The starting design was a 120-residue nanobody directed at a head-tail connector protein from Latilactobacillus. Residues are numbered sequentially along each chain, not by an antibody scheme.

Target sequence: MELTNLKNKLAIDSDVFNSMWQLSLDAAEAMIQGAVGSQKPEFYEDNKLYEMAVVMLTDHFFKNRSATTTGNIKETPLGVQSIILQLKPAYRLFKGGGDFGADS

Starting nanobody: EVQLVESGGGLVQPGGSLRLSCTTSTSLFGISAMGWYRQAPGKQRELVASILSDGFAFYADSMKGRFTISRDNARNTVFLEMNNLTTEDTAVYYCNARLRKRRGLYVSYWGQGTQVTVSS

A model of the two together, with the target as the first chain:
């Protein structure tokens, strides 16, 4: 996700904290993809549920990043955890759907 | 392209400890996230731990504080300290480097993997 797109979704109009927003965005995408699945990155392209989770988690990390140097999936907002649980089976179907040898 | 070299795997008894190392061919400063993943036979590759360029680290819930990720920027090396190992930790462990590309895209580079076997 581009930083400009994230800032628009969060109604952020200042450039003062762009470095911290970028770091928080990097953390959010890495954590969600690590929890859901990292081997097929094309699953996340144009995925609105994933985008919603990224925006929520990025905002969470930005607001809490100065307070902690560590984190885990259990400590994320419940809305993000709910989306991760929905994305997991969808990711498995996406990844496994190509493996069954179905005709194109 | 980023080349990743893992080391430190091996055979260990239950309750034992290992330290994995991953050395990169480029500066860690230019990498947005370094990570450790593992894959047991017949299972999907899963996240173990990840560490960002500023030192923020996060862990999969199943690690329950037994594992610690760290980085040495001067040596372009990331470590995974694994304590209180059980047979369920037996897997190939992969180093991953995640780099930001243009337009908000990322690319991942993977190491060849190092075998960790926990057996009495």
């Amino acid at each position: 996700m581009e930083l400009t797109n994230l800032k628009n979704k969060l109604a952020i109009d200042s450039d003062v904290f762009n470095s911290m927003w970028q770091l928080s965005l990097d953390a959010a995408e890495a954590m969600i993809q690590g929890a859901v699945g990292s081997q097929k990155p094309e699953f996340y392209e144009d995925n609105k549920l994933y985008e919603m989770a990224v925006v929520m988690l990025t905002d969470h990390f930005f607001k809490n990043r100065s307070a902690t140097t560590t984190g885990n999936i259990k400590e994320t907002p419940l809305g993000v955890q709910s989306i991760i649980l929905q994305l997991k089976p969808a990711y498995r179907l996406f990844k496994g759907g190509g493996d069954f040898g179905a005709d194109s | 392209e980023v080349q990743l070299v893992e080391s430190g795997g091996g055979l260990v008894q239950p309750g034992g400890s290992l330290r994995l190392s991953c050395t990169t061919s480029t500066s860690l400063f230019g990498i947005s996230a370094m990570g450790w993943y593992r894959q047991a036979p017949g299972k999907q590759r899963e996240l173990v731990a990840s560490i960002l360029s500023d030192g923020f680290a996060f862990y999969a819930d199943s690690m329950k504080g037994r594992f610690t990720i760290s980085r040495d920027n001067a040596r372009n090396t990331v470590f995974l300290e694994m304590n209180n190992l059980t047979t369920e930790d037996t897997a190939v462990y992969y180093c991953n480097a995640r780099l930001r590309k243009r337009r908000g895209l990322y690319v991942s580079y993977w190491g060849q993997g190092t075998q960790v076997t926990v057996s009495s």

The nanobody lay against the target helix running through Q22 to G34. Its CDR3 met Q22, D26, E29, A30 and the N-terminal M1. Its CDR2 covered L23, A27, A30, M31 and F61, formed a salt bridge from D54 to the target's R65, and made backbone hydrogen bonds to T69 and G71. Framework residues reached the target's G34, S38, Q39 and K74.

Every structure and outcome here is a computer prediction, with binding judged from a modelled interface rather than measured. Each step edited the reference, meaning the best design up to that point.

## Step 1: R98V

The binder's R98, in CDR3, lay against the target's E29 and A30. With valine there, predicted binding was greatly reduced, and the model could not place the nanobody reliably. A short branched side chain probably lacked arginine's reach, and offered no positive charge to this acidic stretch of helix.

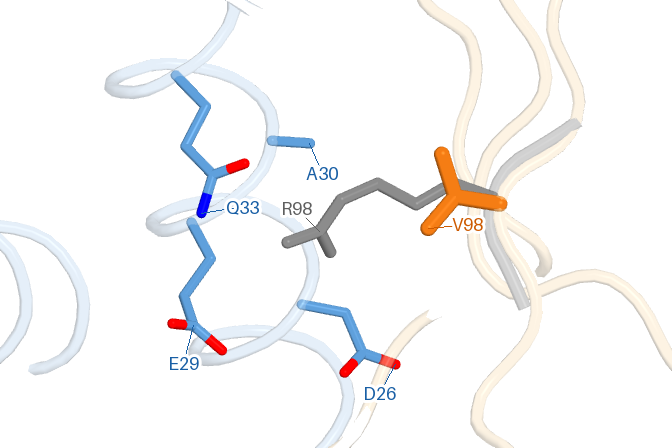
R98V overlaid on the earlier pose, with the old side chain gray, the new one orange and target residues D26, E29, A30 and Q33 blue. Dashes in these pictures mark polar contacts in a single prediction; the discussion ignores those that don't recur across predictions.

## Step 2: F56R

In CDR2, F56 rested against the target's F61, T69 and T70 before being changed to arginine. Predicted affinity fell. The nanobody adopted a different pose, in which R56 touched and hydrogen-bonded to the target's S19. The original site probably suited a nonpolar ring better than a charged group.

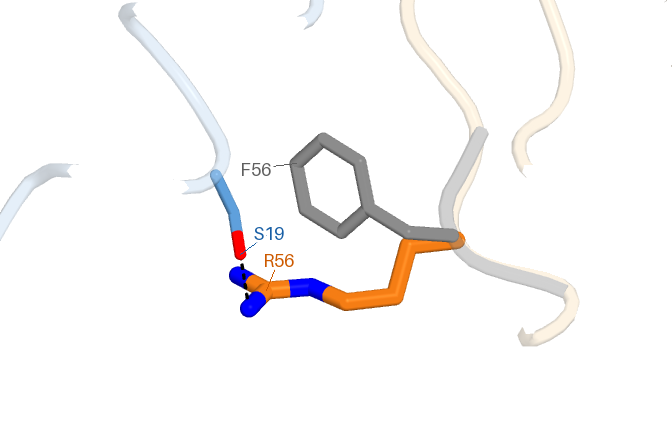
F56R beside target S19, with the old binder overlaid on the new pose.

## Step 3: R98L

Leucine was next to replace R98, the arginine lying over the target's E29 and A30. The variant was far less likely to bind, by the model, and had no dependable pose. Since neither valine nor leucine sufficed, the position seemed to need arginine's length or charge beyond simple hydrophobic contact.

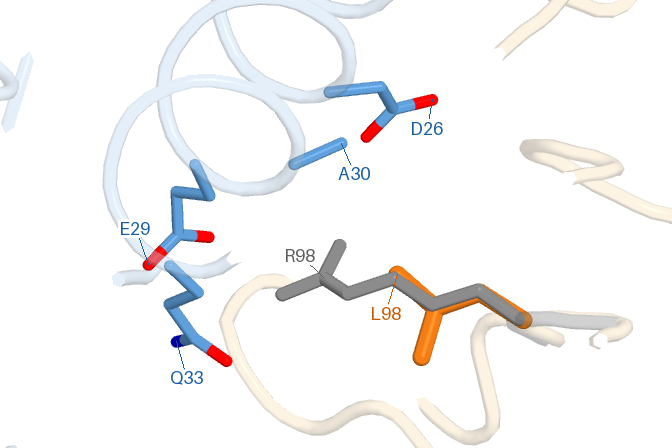
R98L overlaid on the earlier pose, near target D26, E29, A30 and Q33.

## Step 4: G30L

G30, in the binder's CDR1, had no consistent contact with the target. The leucine variant outperformed the reference in silico and took its place. L30 made no consistent contact either, so the interface did not explain the gain. Replacing a flexible glycine may have steadied the loop.

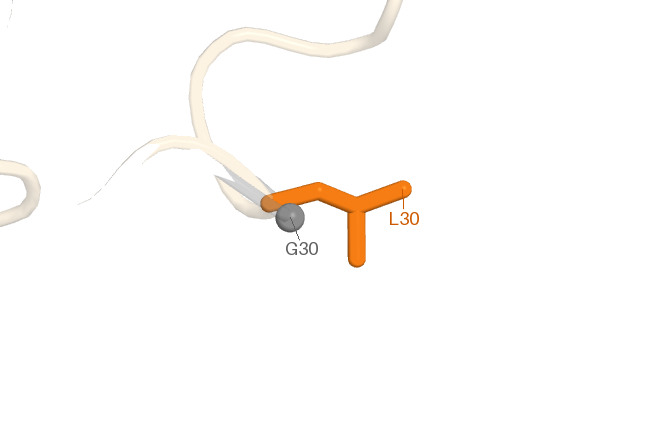
G30L, with no target residue close enough to be drawn.

## Step 5: G104I

The binder's G104, in CDR3, made a backbone-to-backbone hydrogen bond with the target's M1. Isoleucine caused a steep fall in predicted affinity, leaving the docking uncertain. Glycine can adopt backbone angles that other residues find costly, and it may have let the loop turn tightly against the target's N-terminus.

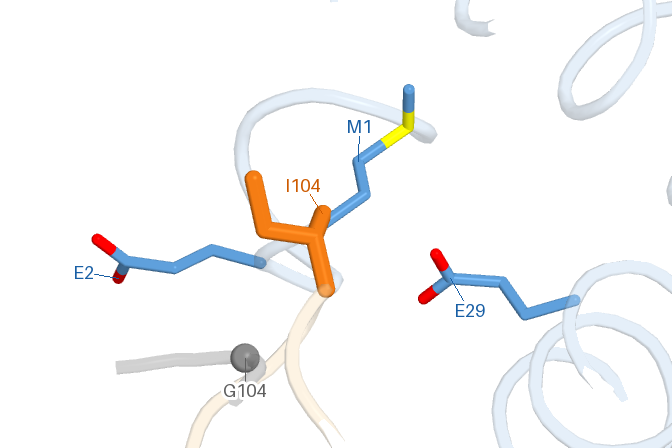
G104I overlaid on the earlier pose, near target M1, E2 and E29.

## Step 6: F56Y

This edit added a hydroxyl to F56, whose ring now contacted the target's F61 and R65. Predicted binding dropped sharply, and no trustworthy pose emerged. As with arginine, a polar group seemed unwelcome here, perhaps because it would be partly buried without a good hydrogen-bonding partner.

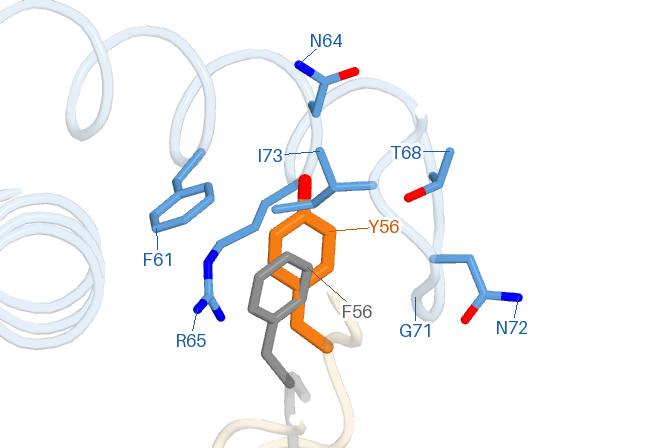
F56Y with nearby target residues, including F61, N64, R65 and T68.

## Step 7: Y106F

Y106, in CDR3, lay against the target's D26 and E29 and hydrogen-bonded to D26. Phenylalanine, the same ring without the hydroxyl, underperformed by a wide margin in silico. F106 touched the target's Q33 instead, and the binder's R98 lost its contact with A30. The hydroxyl had probably anchored the ring at D26 and helped position the rest of the loop.

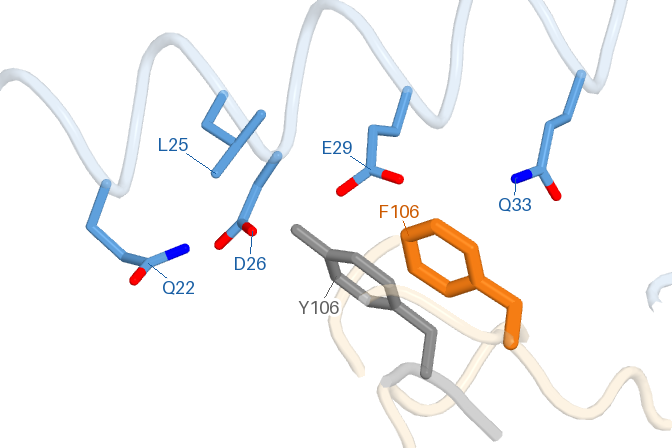
Y106F with target Q22, L25, D26, E29 and Q33.

## Step 8: L52F

The binder's L52, in CDR2, sat against D26 and A27 on the target helix. Phenylalanine made the design much less likely to bind, by the model, which found no convincing arrangement for the pair. Both side chains are hydrophobic, so the likely problem was fitting a larger, rigid ring so close to the helix.

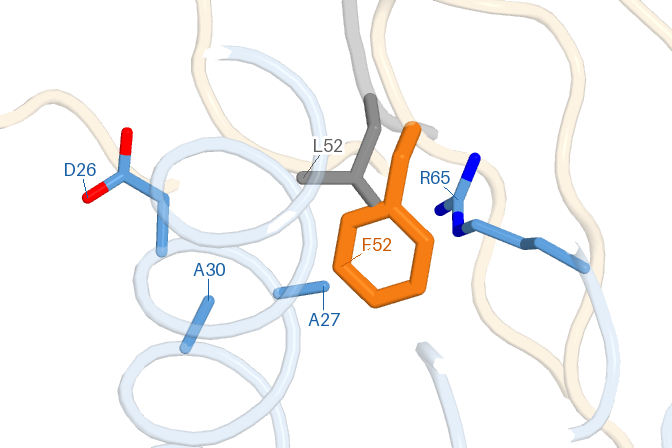
L52F with target D26, A27, A30 and R65.

## Step 9: R100Y

R100, in CDR3, touched the target's Q22 and formed a salt bridge with D26. With tyrosine in its place, predicted affinity fell a long way and the pose became unreliable. Tyrosine can donate a hydrogen bond but cannot supply the positive charge, which probably mattered at D26.

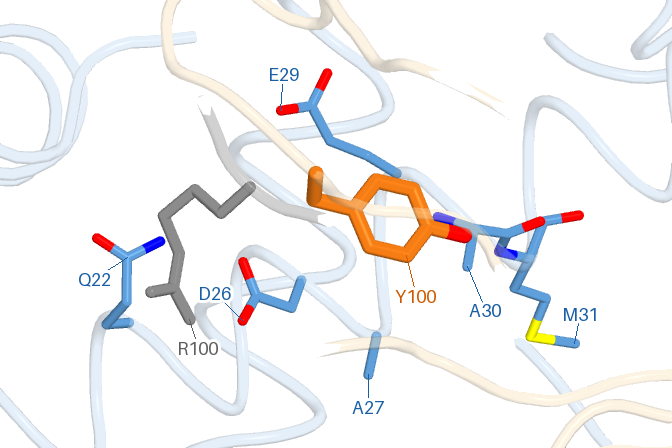
R100Y overlaid on the earlier pose, near target residues including Q22, D26 and E29.

## Step 10: Y59E

Y59, at the end of the binder's CDR2, only grazed the target's N72 in this reference. Glutamate reduced predicted binding severely, and the model did not settle on a pose. So light a contact hardly explained the loss; the new negative charge may have been poorly accommodated.

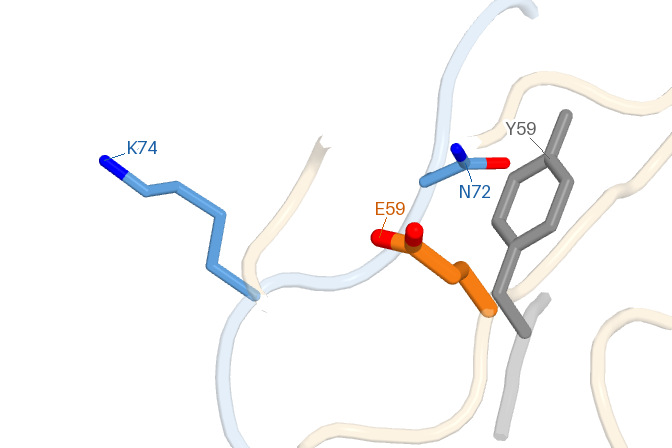
Y59E with target N72 and K74.

## Step 11: S32T

The binder's S32, in CDR1, touched the target's D26, and threonine added a methyl group to it. Predicted binding improved, and this design, carrying G30L + S32T, became the reference. T32 kept the D26 contact, while the binder's F56 gained one with A27. The branched side chain may have firmed up local packing and seated the neighbouring CDR2 more closely.

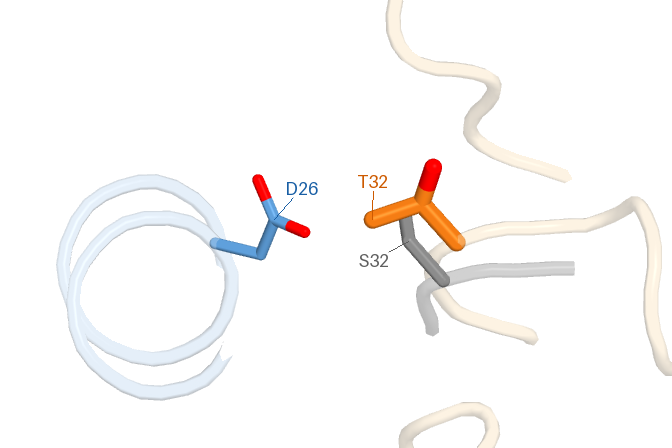
S32T beside target D26.

## Step 12: F56Y

Tyrosine was tried again at F56, which in the new reference contacted the target's A27, F61, R65, T69 and T70. The variant underperformed in silico, though the deficit was smaller than in step 6. Y56 kept only T69 and T70, and the binder's L52 lost its contact with D26. The hydroxyl apparently kept the ring from settling against A27 and F61.

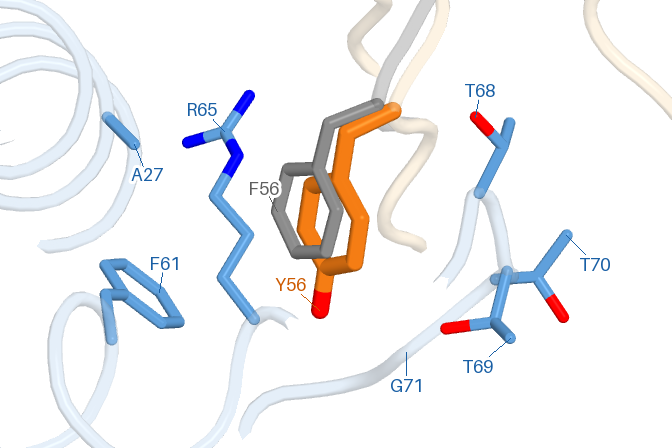
F56Y with target residues including A27, F61, R65, T69 and T70.

## Step 13: Y106D

The binder's Y106 now touched and hydrogen-bonded to both D26 and E29 of the target. Changing it to aspartate cut predicted affinity heavily. D106 sat close to the like-charged E29, and a new hydrogen bond from the binder's G104 backbone to the target's E2 did not compensate. Like phenylalanine, aspartate lacked the donor these carboxylates seemed to want, and it probably added repulsion.

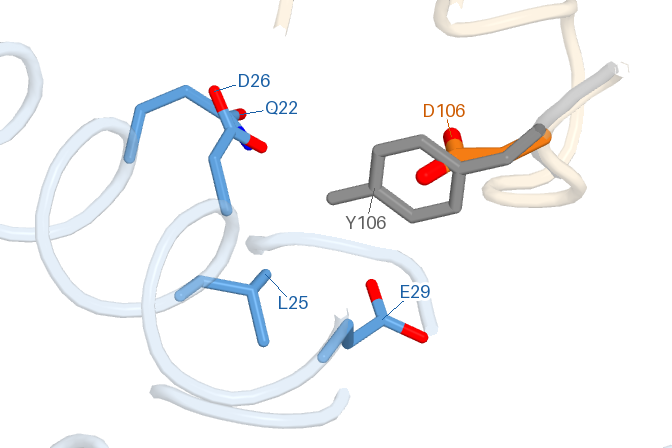
Y106D with target Q22, L25, D26 and E29.

## Step 14: R100Y

This edit was repeated on the current reference, where R100 still met the target's Q22 and paired with D26. Once more the design was far less likely to bind, by the model, and its placement was uncertain. Seeing this in both backgrounds strengthened the case for the salt bridge.

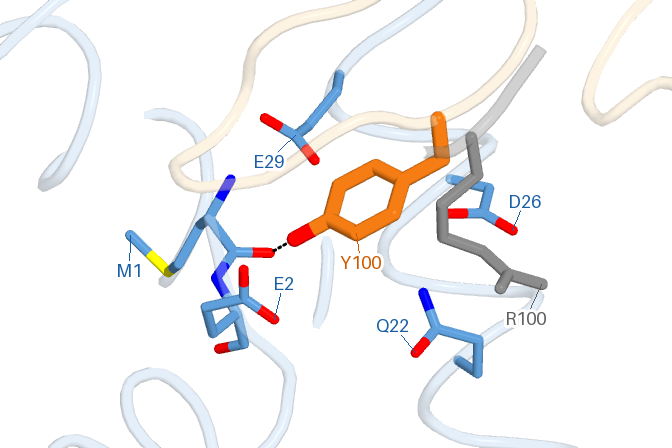
R100Y with target M1, E2, Q22, D26 and E29.

## Step 15: L52F

Phenylalanine was also revisited at L52, still resting against the target's D26 and A27. A large loss in predicted binding followed, again without a credible pose. The S32T edit had apparently made no extra room for a ring.

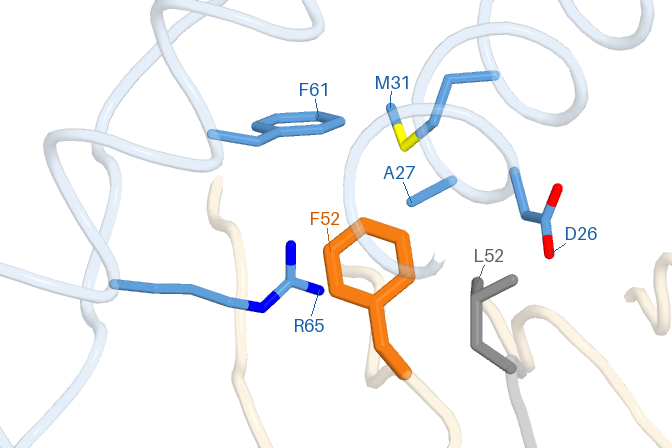
L52F with target D26, A27, M31, F61 and R65.

## Step 16: G104R

Arginine replaced the binder's G104, whose backbone still bonded to that of the target's M1. Predicted affinity dropped steeply, and the model could not dock the variant with confidence. Side chains as different as isoleucine and arginine had fared alike, suggesting a need for glycine's small size or backbone freedom.

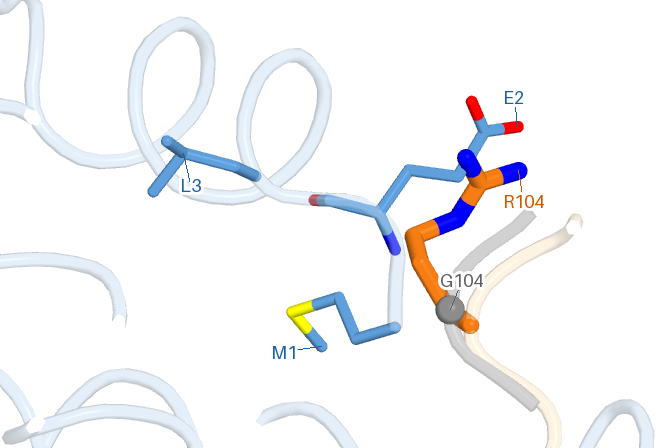
G104R overlaid on the earlier pose, near target M1, E2 and L3.

## Step 17: A57T

A57, in CDR2, made backbone hydrogen bonds with the target's T69 and G71. The threonine variant fell far behind the reference in silico, with no well-defined pose. Threonine has the same backbone groups, so its branched side chain may have crowded the close approach those bonds required.

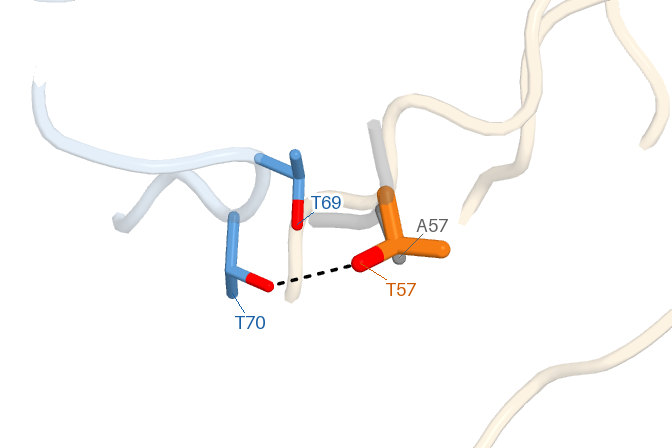
A57T with target T69 and T70.

## Step 18: Y59G

In this reference, the binder's Y59 made a backbone hydrogen bond with the target's G71. With glycine there, predicted affinity rose, and the edit was kept. G59 only brushed the target's M31 and I73, but contacts shifted elsewhere. The binder's L47 gained a backbone hydrogen bond with G34, D61 bonded to the backbone of T76, and L52 met L23 while leaving D26. The binder's Y37 lost its contact and hydrogen bond with S38. Removing the side chain, rather than substituting a charged one as in step 10, may have let the nanobody settle differently against the target loop.

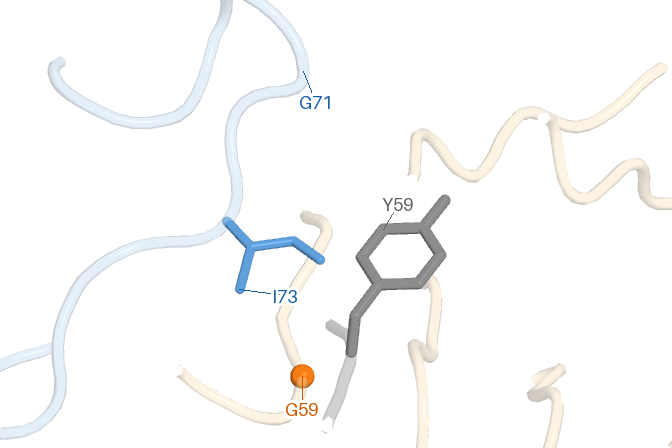
Y59G with target G71 and I73.

## What the target wants

The best design carried G30L + S32T + Y59G. It was far more likely to bind than the start, by the model, and its interface was predicted with confidence.

Final nanobody: EVQLVESGGGLVQPGGSLRLSCTTSTSLFLITAMGWYRQAPGKQRELVASILSDGFAFGADSMKGRFTISRDNARNTVFLEMNNLTTEDTAVYYCNARLRKRRGLYVSYWGQGTQVTVSS

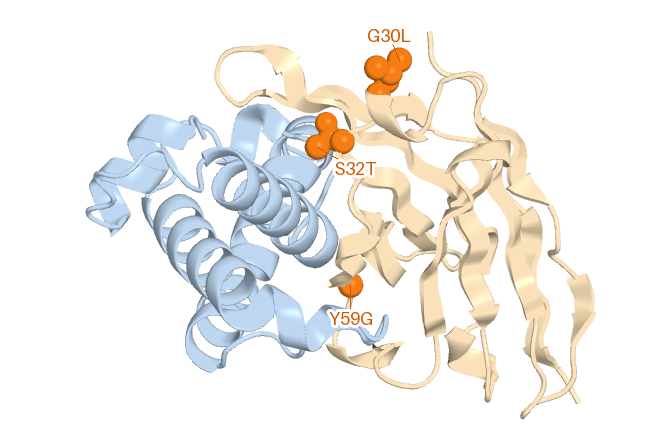
The final complex, with the target pale blue, the binder pale orange and the side chains that differ from the start as orange spheres.

The predictions favored positive charge and hydrogen-bond donors over the target's acidic D26 and E29. On the binder, that meant R100 for the salt bridge to D26, Y106 with its hydroxyl, and R98 reaching to A30. Beside them, the nonpolar surface of L23, A27, A30, M31 and F61 suited closely fitting hydrophobic side chains: leucine at binder position 52, phenylalanine at 56 and the untested F58. Glycine was preferred at 104, against the target's M1, and alanine over threonine at 57.

Around this core, the model favored L30, T32 and G59, apparently for indirect effects. The final pose also paired the binder's D54 with R65, K64 with E75, D61 with T76 and Q81, L47 with G34, and Q44 with Y91, though none of these positions was varied.

The predictions argued against removing either CDR3 arginine or the Y106 hydroxyl, putting an acid at 59 or 106, adding polarity at 56, or adding bulk at 52, 57 or 104.